# Substitutions in a minibinder against an HNH endonuclease

The binder covered a mixed surface of helices and loops on its target, an HNH endonuclease. A hydrophobic patch of tyrosine and valine lay among basic side chains, along with a loop that offered both backbone and side-chain hydrogen bonds.

Target sequence: MDTCLKCGGTFKIEDLCKDSRDRRGYRRRCHPCQAAMTKEANRNSDRDSNVTNRKKRDLIREAKSVPCADCGNKFPYYVMDLDHLPEYEKKFQLGKYLQHKLIDIEEELKKCEAVCANCHRFRTHNRGYKIRE

Starting binder, 77 residues: SKRPLTEADERDLGRGIRIFAKQKADEVVEVLEEVRKEVRDPEVSAELLGLFLGRLAPEIADFAEDLAVDIRELQNQ

A model of the two together, with the target as the first chain:
């Protein structure tokens, strides 16, 4: 038995949250209190980050919703890649868009062209072929 | 004079890995649902999914390279 520091209740050890970093293997917080704290933290964090993440996702999807710059065919966004043009300095991978600010994504997108997966493989191969010489 | 990674460094790197992994898993689910809803021909469906999955591999490889760079930069602080 041990007490939950949040609510003050007494609980069996199995009813307290696990904590592998504690030598006892648990923390003094019952599951209901942890769930309530997690729910509140998620509510506050999810509201702001969900709106922002949707804007980031939509920005990327819009950038991929154009005909392929190489073959001219229109494909669903999910088979399109954003290819960094070699004349621009890449600051980050657009595949990690959720980890960057919206304004930074907008700036990085100006350095890219949308190409389908097959044409992107050709671009990558042609660039690598010259290095081998 | 490489600086050892702190627990905070490892926590931040782990968070970035989890965000990327969750993002990609969600994209896979969303694409599977969109293909299922909009594509009736199984052969076309398989081709589109193959193309989608084919672009994930290099994206994951690029993420791994970025992670290696991030670790190196942390060690050089």
């Amino acid at each position: 038995m041990d007490t939950c520091l949040k609510c003050g209740g007494t609980f069996k050890i199995e009813d307290l949250c696990k904590d592998s970093r504690d030598r006892r293997g648990y923390r003094r917080r019952c599951h209901p209190c942890q769930a309530a704290m997690t729910k509140e933290a998620n509510r506050n964090s999810d509201r702001d980050s969900n709106v922002t993440n949707r804007k980031k996702r939509d920005l990327i999807r819009e950038a991929k919703s154009v005909p392929c710059a190489d073959c001219g065919n229109k494909f669903p966004y999910y088979v399109m890649d954003l290819d960094h043009l070699p004349e621009y300095e890449k600051k980050f991978q657009l595949g990690k868009y959720l980890q960057h600010k919206l304004i930074d994504i907008e700036e990085e997108l100006k350095k890219c062209e949308a190409v389908c997966a097959n044409c992107h493989r050709f671009r990558t191969h042609n660039r690598g072929y010259k290095i081998r010489e | 004079s490489k600086r050892p990674l702190t627990e905070a460094d490892e926590r931040d790197l782990g968070r970035g890995i989890r965000i990327f992994a969750k993002q990609k898993a969600d994209e896979v689910v969303e694409v599977l649902e969109e293909v299922r809803k909009e594509v009736r021909d199984p052969e076309v469906s398989a081709e589109l999914l193959g193309l989608f999955l084919g672009r994930l591999a290099p994206e994951i490889a690029d993420f791994a390279e970025d992670l290696a760079v991030d670790i190196r930069e942390l060690q050089n602080q």

The binder's first helix ran along the target's Gly95 to Gln99 loop and reached its Arg57, Arg61 and Tyr78. The second helix covered the target's Tyr78 and Val79 and extended to its Gln93 and Lys96. Every structure and binding outcome here was computed, and nothing was measured. A script made each mutant from the current lead, meaning the best design up to that point.

## 1. D9E+P58D

D9E+P58D in the binder was predicted to strengthen binding greatly. Pro58, in the second helix, had made no steady target contact, whereas Asp58 formed a salt bridge with the target's Arg121 and rested against its Arg132. Position 9 lacked steady contacts before and after. The new charge pair and the removal of a helical proline were the likeliest causes, though neither substitution was tested alone. This mutant became the current lead.

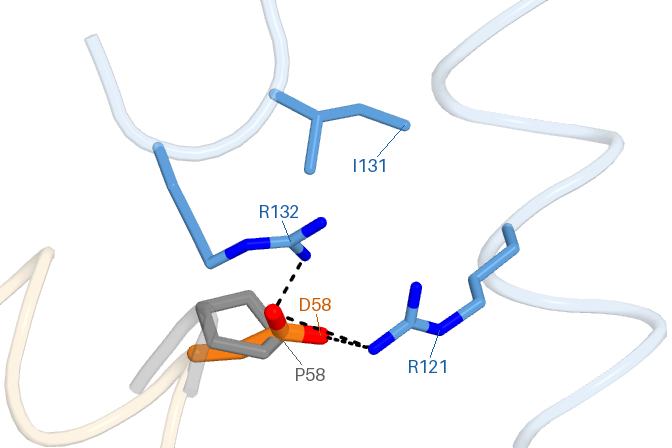
P58D near target Arg121 and Arg132, with the old side chain gray, the new one orange and target residues blue. Only one of the repeated predictions is pictured each time, with dashes for its possible hydrogen bonds; the discussion ignores those that don't recur across predictions.

## 2. L51G+D58E

The predicted effect of L51G+D58E on binding, judged against the current lead, was a large reduction. In the second helix, Leu51 had covered target Val79 and Asp58 had paired with target Arg121. The mutant could not be placed reliably. Glycine removes the hydrophobic side chain and glutamate pushes the charge farther out, so either could have hurt.

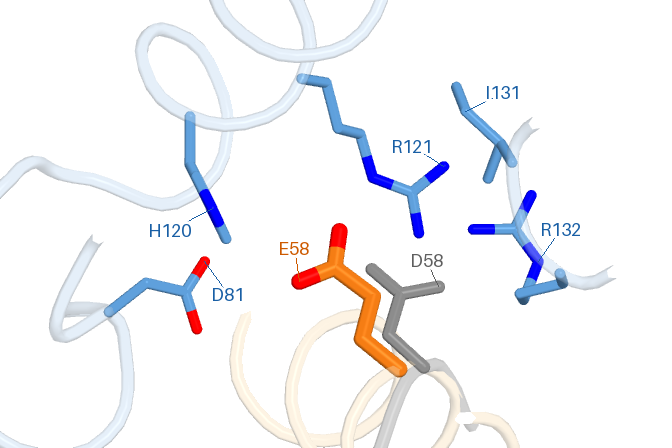
D58E overlaid on the lead's pose, near target Arg121 and Arg132.

## 3. Q23W+E34G+L48I+R55I

With Q23W+E34G+L48I+R55I present, the binder's modelled hold loosened sharply. In the first helix, Gln23 had hydrogen-bonded to the target's Gly95 backbone, and Glu34 had engaged its Arg61 and Tyr77. In the second, Leu48 had touched target Pro76, while Arg55 had paired with target Asp81 and bonded to the backbone of target Tyr78 and Met80. No dependable complex emerged, plausibly because so much polar anchoring was removed at once.

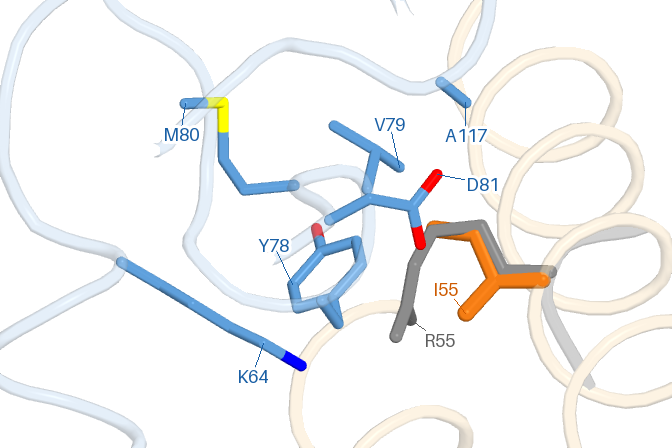
R55I overlaid on the lead's pose, near target Tyr78, Met80 and Asp81.

## 4. L51I+D66A

L51I+D66A in the binder weakened predicted binding substantially. Both sites lay in the second helix. Ile51 still met target Val79, but Ala66 only grazed the target's Gln93 and Lys96, where aspartate had made a hydrogen bond and a salt bridge. The binder's Asp58 also lost its bridge to target Arg121. The missing charge pairs offered an explanation, although isoleucine's different branching may have contributed.

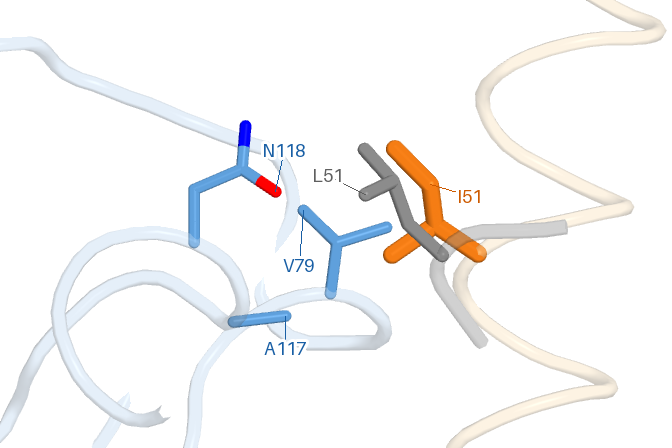
L51I beside target Val79, Ala117 and Asn118.

## 5. E27A+F52W

Against the current lead, E27A+F52W brought a large drop in computed binding. Glu27 in the first helix had hydrogen-bonded to target Tyr97, and Phe52 in the second had leaned on target Tyr78. Alanine cannot make that bond, and tryptophan may have been too bulky, but the mutant's placement was too uncertain to tell.

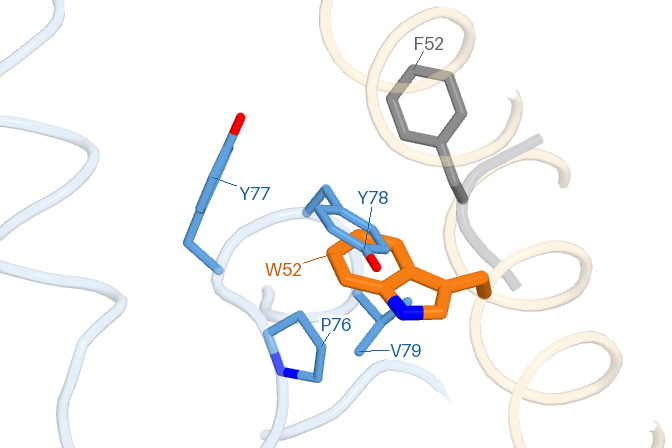
F52W overlaid on the lead's pose, near target Tyr78 and Val79.

## 6. F20T+E30Q+L48I+L51S

Once F20T+E30Q+L48I+L51S was in place, the predicted hold became far looser. In the first helix, Phe20 had lain against target Lys96, and Glu30 had paired with target Arg57 and Arg61. The second-helix leucines had covered target Pro76 and Val79. No convincing arrangement was found, perhaps because the binder gave up both hydrophobic surface and a complementary charge.

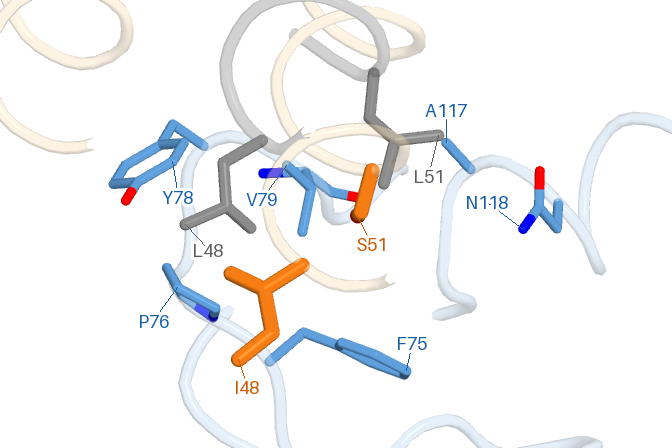
L48I+L51S overlaid on the lead's pose, near target Pro76 and Val79.

## 7. G54M+D66E

G54M+D66E in the binder strengthened predicted binding. In the second helix, Gly54 had scarcely reached target Arg121, whereas Met54 settled against the target's Ala117, Asn118 and Arg121. Glu66 kept the salt bridge to target Lys96 but gave up the contacts with target Gln93.

Elsewhere, the binder's Asp58 and Glu59 gained packing against target Arg121 and Gly95, respectively. Its Glu27 lost the bond to target Tyr97, and its Arg55 lost polar links to target Met80 and Asp81. Methionine filling unused space plausibly outweighed those losses, though its effect was not isolated. Both substitutions were carried forward.

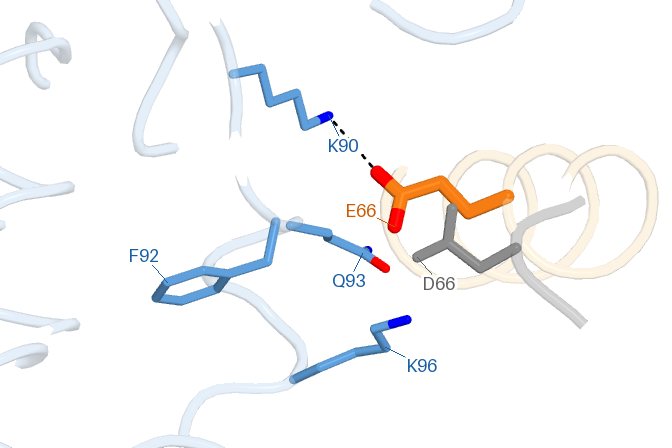
D66E beside target Lys90, Gln93 and Lys96.

## 8. F20P+L51Y+E66Q+V69F

The modelled effect of F20P+L51Y+E66Q+V69F, relative to the current lead, was a steep reduction in binding. The binder's Phe20 and Glu66 had both engaged target Lys96, and its Leu51 had met target Val79, while its Val69 had no regular partner. The mutant's position was left unresolved. Proline could have distorted the first helix, while the second lost a charge and took on bulky rings.

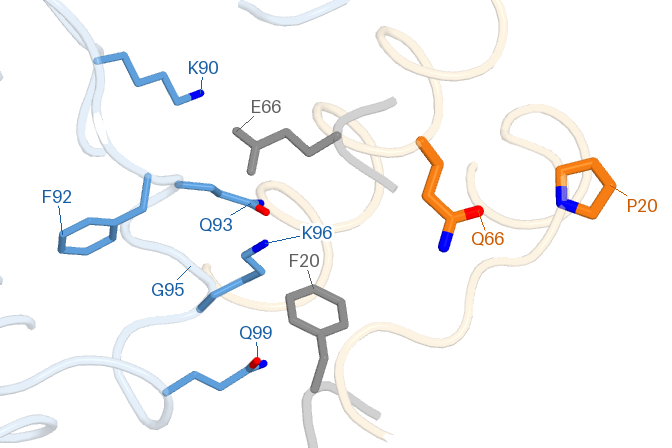
F20P+E66Q overlaid on the lead's pose, near target Gln93 and Lys96.

## 9. I19V+L51F

With I19V+L51F, the binder's hold was expected to loosen considerably. Val19 in the first helix still touched target Gln99, and Phe51 in the second still touched target Val79. The binder's Asp58 and Glu59 lost their packing against target Arg121 and Gly95, while its Glu27 regained the bond to target Tyr97. These modest shifts did not readily explain so large a loss.

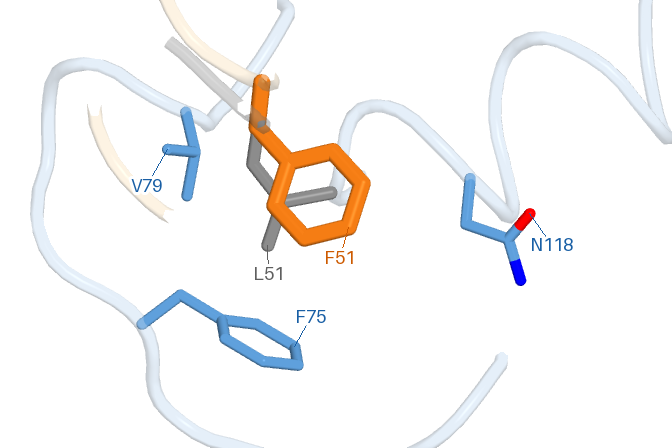
L51F beside target Phe75, Val79 and Asn118.

## 10. G16S+E43T

G16S+E43T in the binder left predicted binding about as it was. Ser16, in the first helix, kept glycine's backbone hydrogen bond to target Gln99 and also bonded through its side chain. Position 43, in the second helix, had no lasting contact either way. Elsewhere, polar contacts with target Tyr97, Asp81 and Gln93 appeared as packing against target Arg121 and Gly95 disappeared, so gains and losses may have cancelled. The current lead was kept.

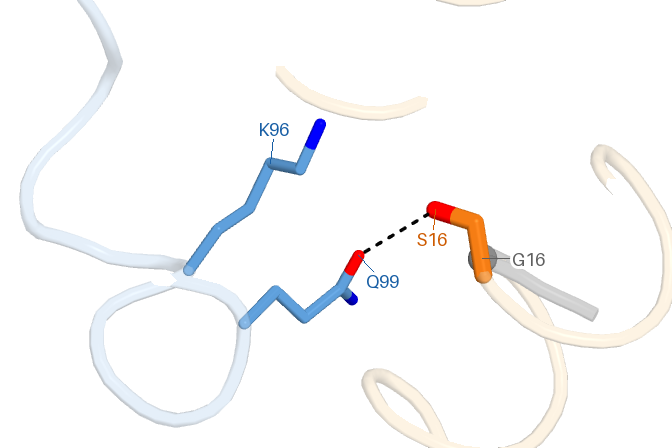
G16S beside target Lys96 and Gln99.

## 11. V31L+D62L

Compared with the current lead, V31L+D62L produced a large reduction in predicted binding. Val31 in the first helix had sat against target Tyr78. Asp62 in the second had formed a salt bridge with target Lys90 and a hydrogen bond with target Gln93. Leucine may have crowded the former site and could not supply the polar chemistry of the latter, but there was no trustworthy complex to inspect.

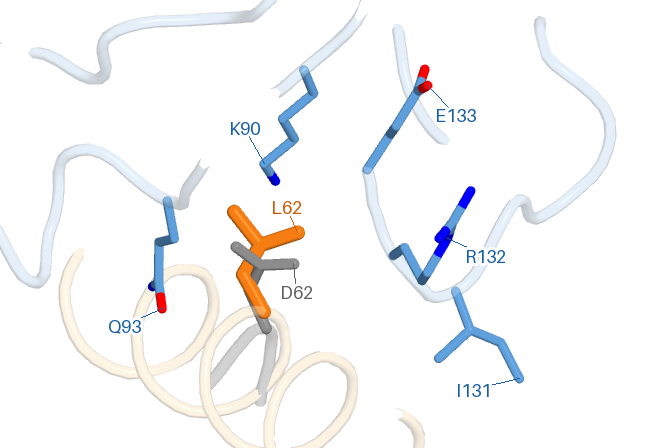
D62L overlaid on the lead's pose, near target Lys90 and Gln93.

## 12. E30L+L48M+L51H+M54L

When the binder carried E30L+L48M+L51H+M54L, its computed hold slackened greatly. The first helix lost the acid that had paired with target Arg57 and Arg61. The second was reshaped where it had met target Pro76, Val79 and the patch around Asn118, with a more polar histidine at binder position 51. No clear binding mode remained, and the blame could not be divided.

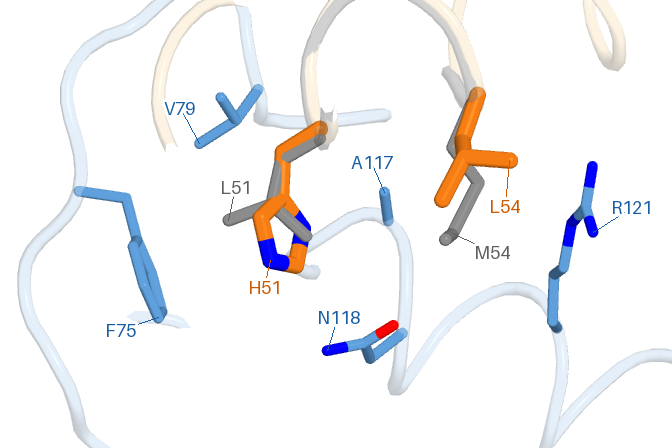
L51H+M54L overlaid on the lead's pose, near target Val79, Ala117, Asn118 and Arg121.

## 13. K2P+G16S+V29P+L53R

K2P+G16S+V29P+L53R in the binder was predicted to strengthen binding. Ser16 again added a side-chain hydrogen bond to target Gln99. Binder positions 2 (in a loop), 29 (first helix) and 53 (second helix) made no persistent target contact before or after.

The contacts did not explain this gain, since the same serine had been part of a neutral mutant earlier. An indirect effect on the binder's shape was possible, although proline within a helix is usually a liability. All four substitutions passed into the current lead.

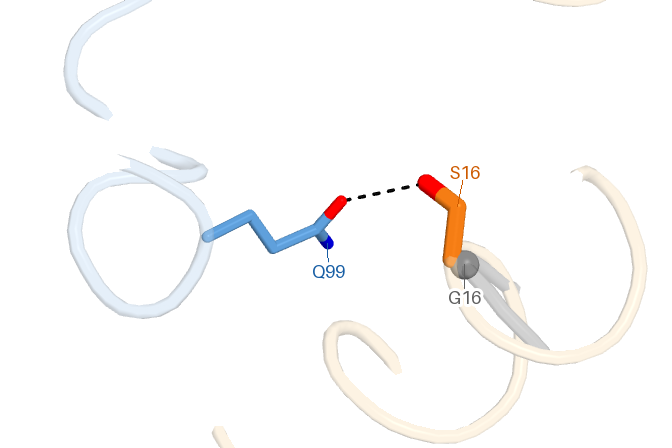
G16S beside target Gln99.

## 14. V35Y+D58R

The computed effect of V35Y+D58R on binding, judged against the current lead, was a reduction. Val35 in the first helix had packed against target Tyr78, which Tyr35 merely brushed. In the second helix, Arg58 traded aspartate's bridge to target Arg121 for a bridge to target Asp81, also bonding to the target's Ala117 backbone and touching its His120. The binder's Glu66 lost a salt bridge it had been making with target Lys90. The new contacts apparently did not repay the losses, and the mutant was dropped.

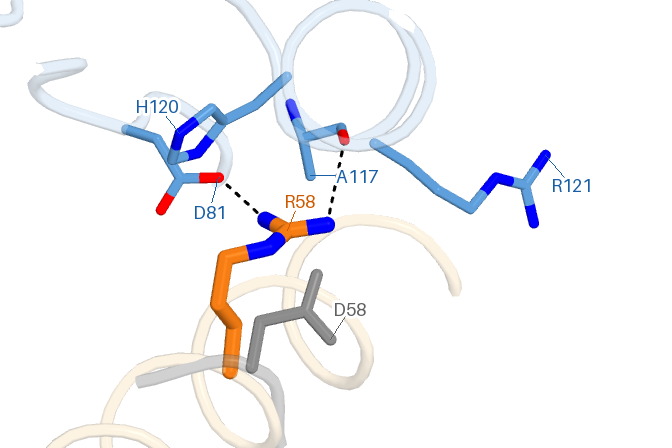
D58R among target Asp81, Ala117, His120 and Arg121.

## 15. V31R+E59D

With V31R+E59D present, the modelled hold on the target was much looser. Val31 in the first helix had contacted target Tyr78, and Glu59 in the second had lain against target Gly95. The mutant could not be positioned with confidence. Like leucine earlier, arginine may have been too large for position 31, though the shorter acid at 59 could also have mattered.

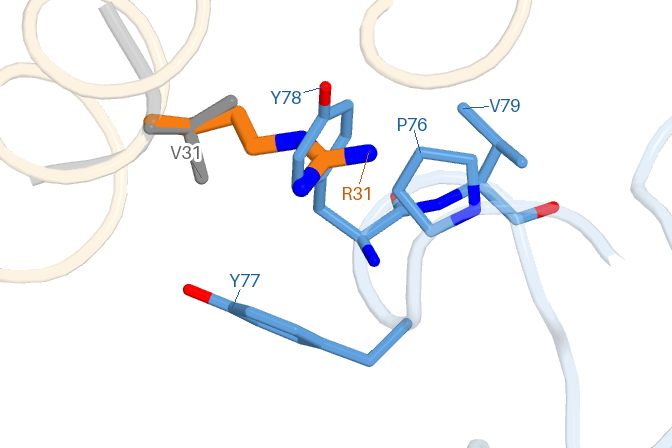
V31R overlaid on the lead's pose, near target Tyr77 and Tyr78.

## 16. I19S+E59L

I19S+E59L in the binder weakened predicted binding severely. Ile19 in the first helix and Glu59 in the second had touched the same target loop, at Gln99 and Gly95. Serine offers less packing surface, and leucine may have suited the polar backbone poorly. Without a reliable complex, both ideas remained inferences.

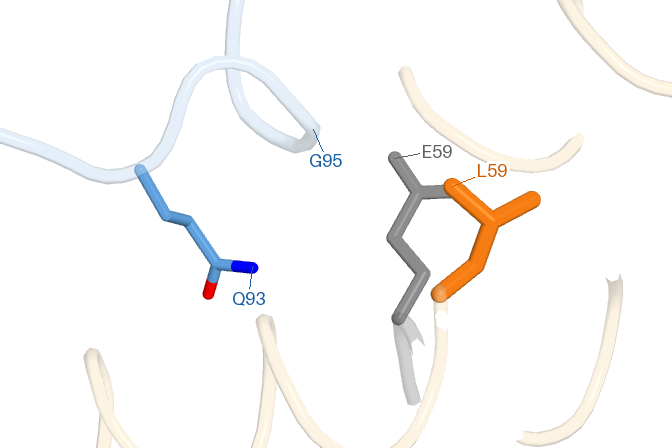
E59L overlaid on the lead's pose, near target Gln93 and Gly95.

## 17. S16Q+L51F+L56I+E66D

Set against the current lead, S16Q+L51F+L56I+E66D gave a large decline in predicted binding. In the first helix, Gln16 kept the backbone bond to target Gln99 but replaced serine's side-chain bond with packing. In the second, Phe51 still met target Val79, and position 56 remained without a steady partner. Asp66 hydrogen-bonded to target Gln93 but lacked glutamate's salt bridges to target Lys90 and Lys96. Shorter reach may have hurt, although aspartate had served in earlier leads, and L51F had already appeared in another poorly ranked mutant.

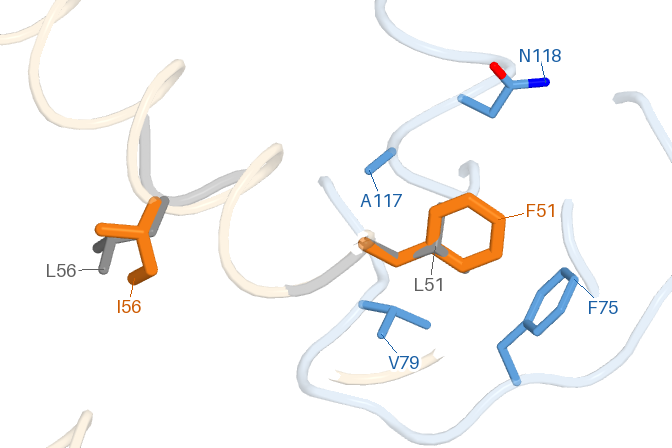
L51F+L56I near target Phe75, Val79, Ala117 and Asn118.

## What the predictions favored

The best design was mutant 13, which carried K2P+D9E+G16S+V29P+L53R+G54M+P58D+D66E relative to the start. It had a confidently modelled interface and was predicted to bind far better than the starting binder.

Final binder: SPRPLTEAEERDLGRSIRIFAKQKADEVPEVLEEVRKEVRDPEVSAELLGLFRMRLADEIADFAEELAVDIRELQNQ

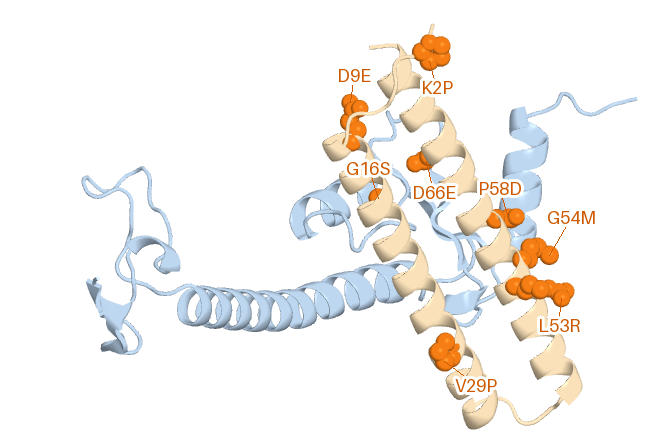
The whole final complex, with the target pale blue, the binder pale orange and side chains that differ from the start as orange spheres.

The predictions favored a closely fitted hydrophobic center. The binder's Val31, Val35 and Phe52 gathered around target Tyr78, its Leu48 and Leu51 covered target Pro76 and Val79, and its flexible Met54 reached target Ala117, Asn118 and Arg121.

Around that center, they favored acids facing basic residues: binder Glu30 for target Arg57 and Arg61, binder Asp58 for target Arg121, and binder Glu66 for target Lys90 and Lys96. The binder's polar Ser16 and Glu34 hydrogen-bonded to target Gln99 and Tyr77, while its Gln23, Lys24 and Arg55 bonded to the target's backbone. Its Ile19, Phe20 and Glu59 packed along the target's Gly95 to Gln99 loop.

The changes to avoid appeared to be removing those acids or hydrogen-bonding groups, enlarging the side chains around target Tyr78, and replacing binder Leu51. Every mutant that altered that leucine, whether to something smaller, differently branched or aromatic, was predicted to bind far worse. Because substitutions always came in groups, each of these preferences remained an inference from combinations.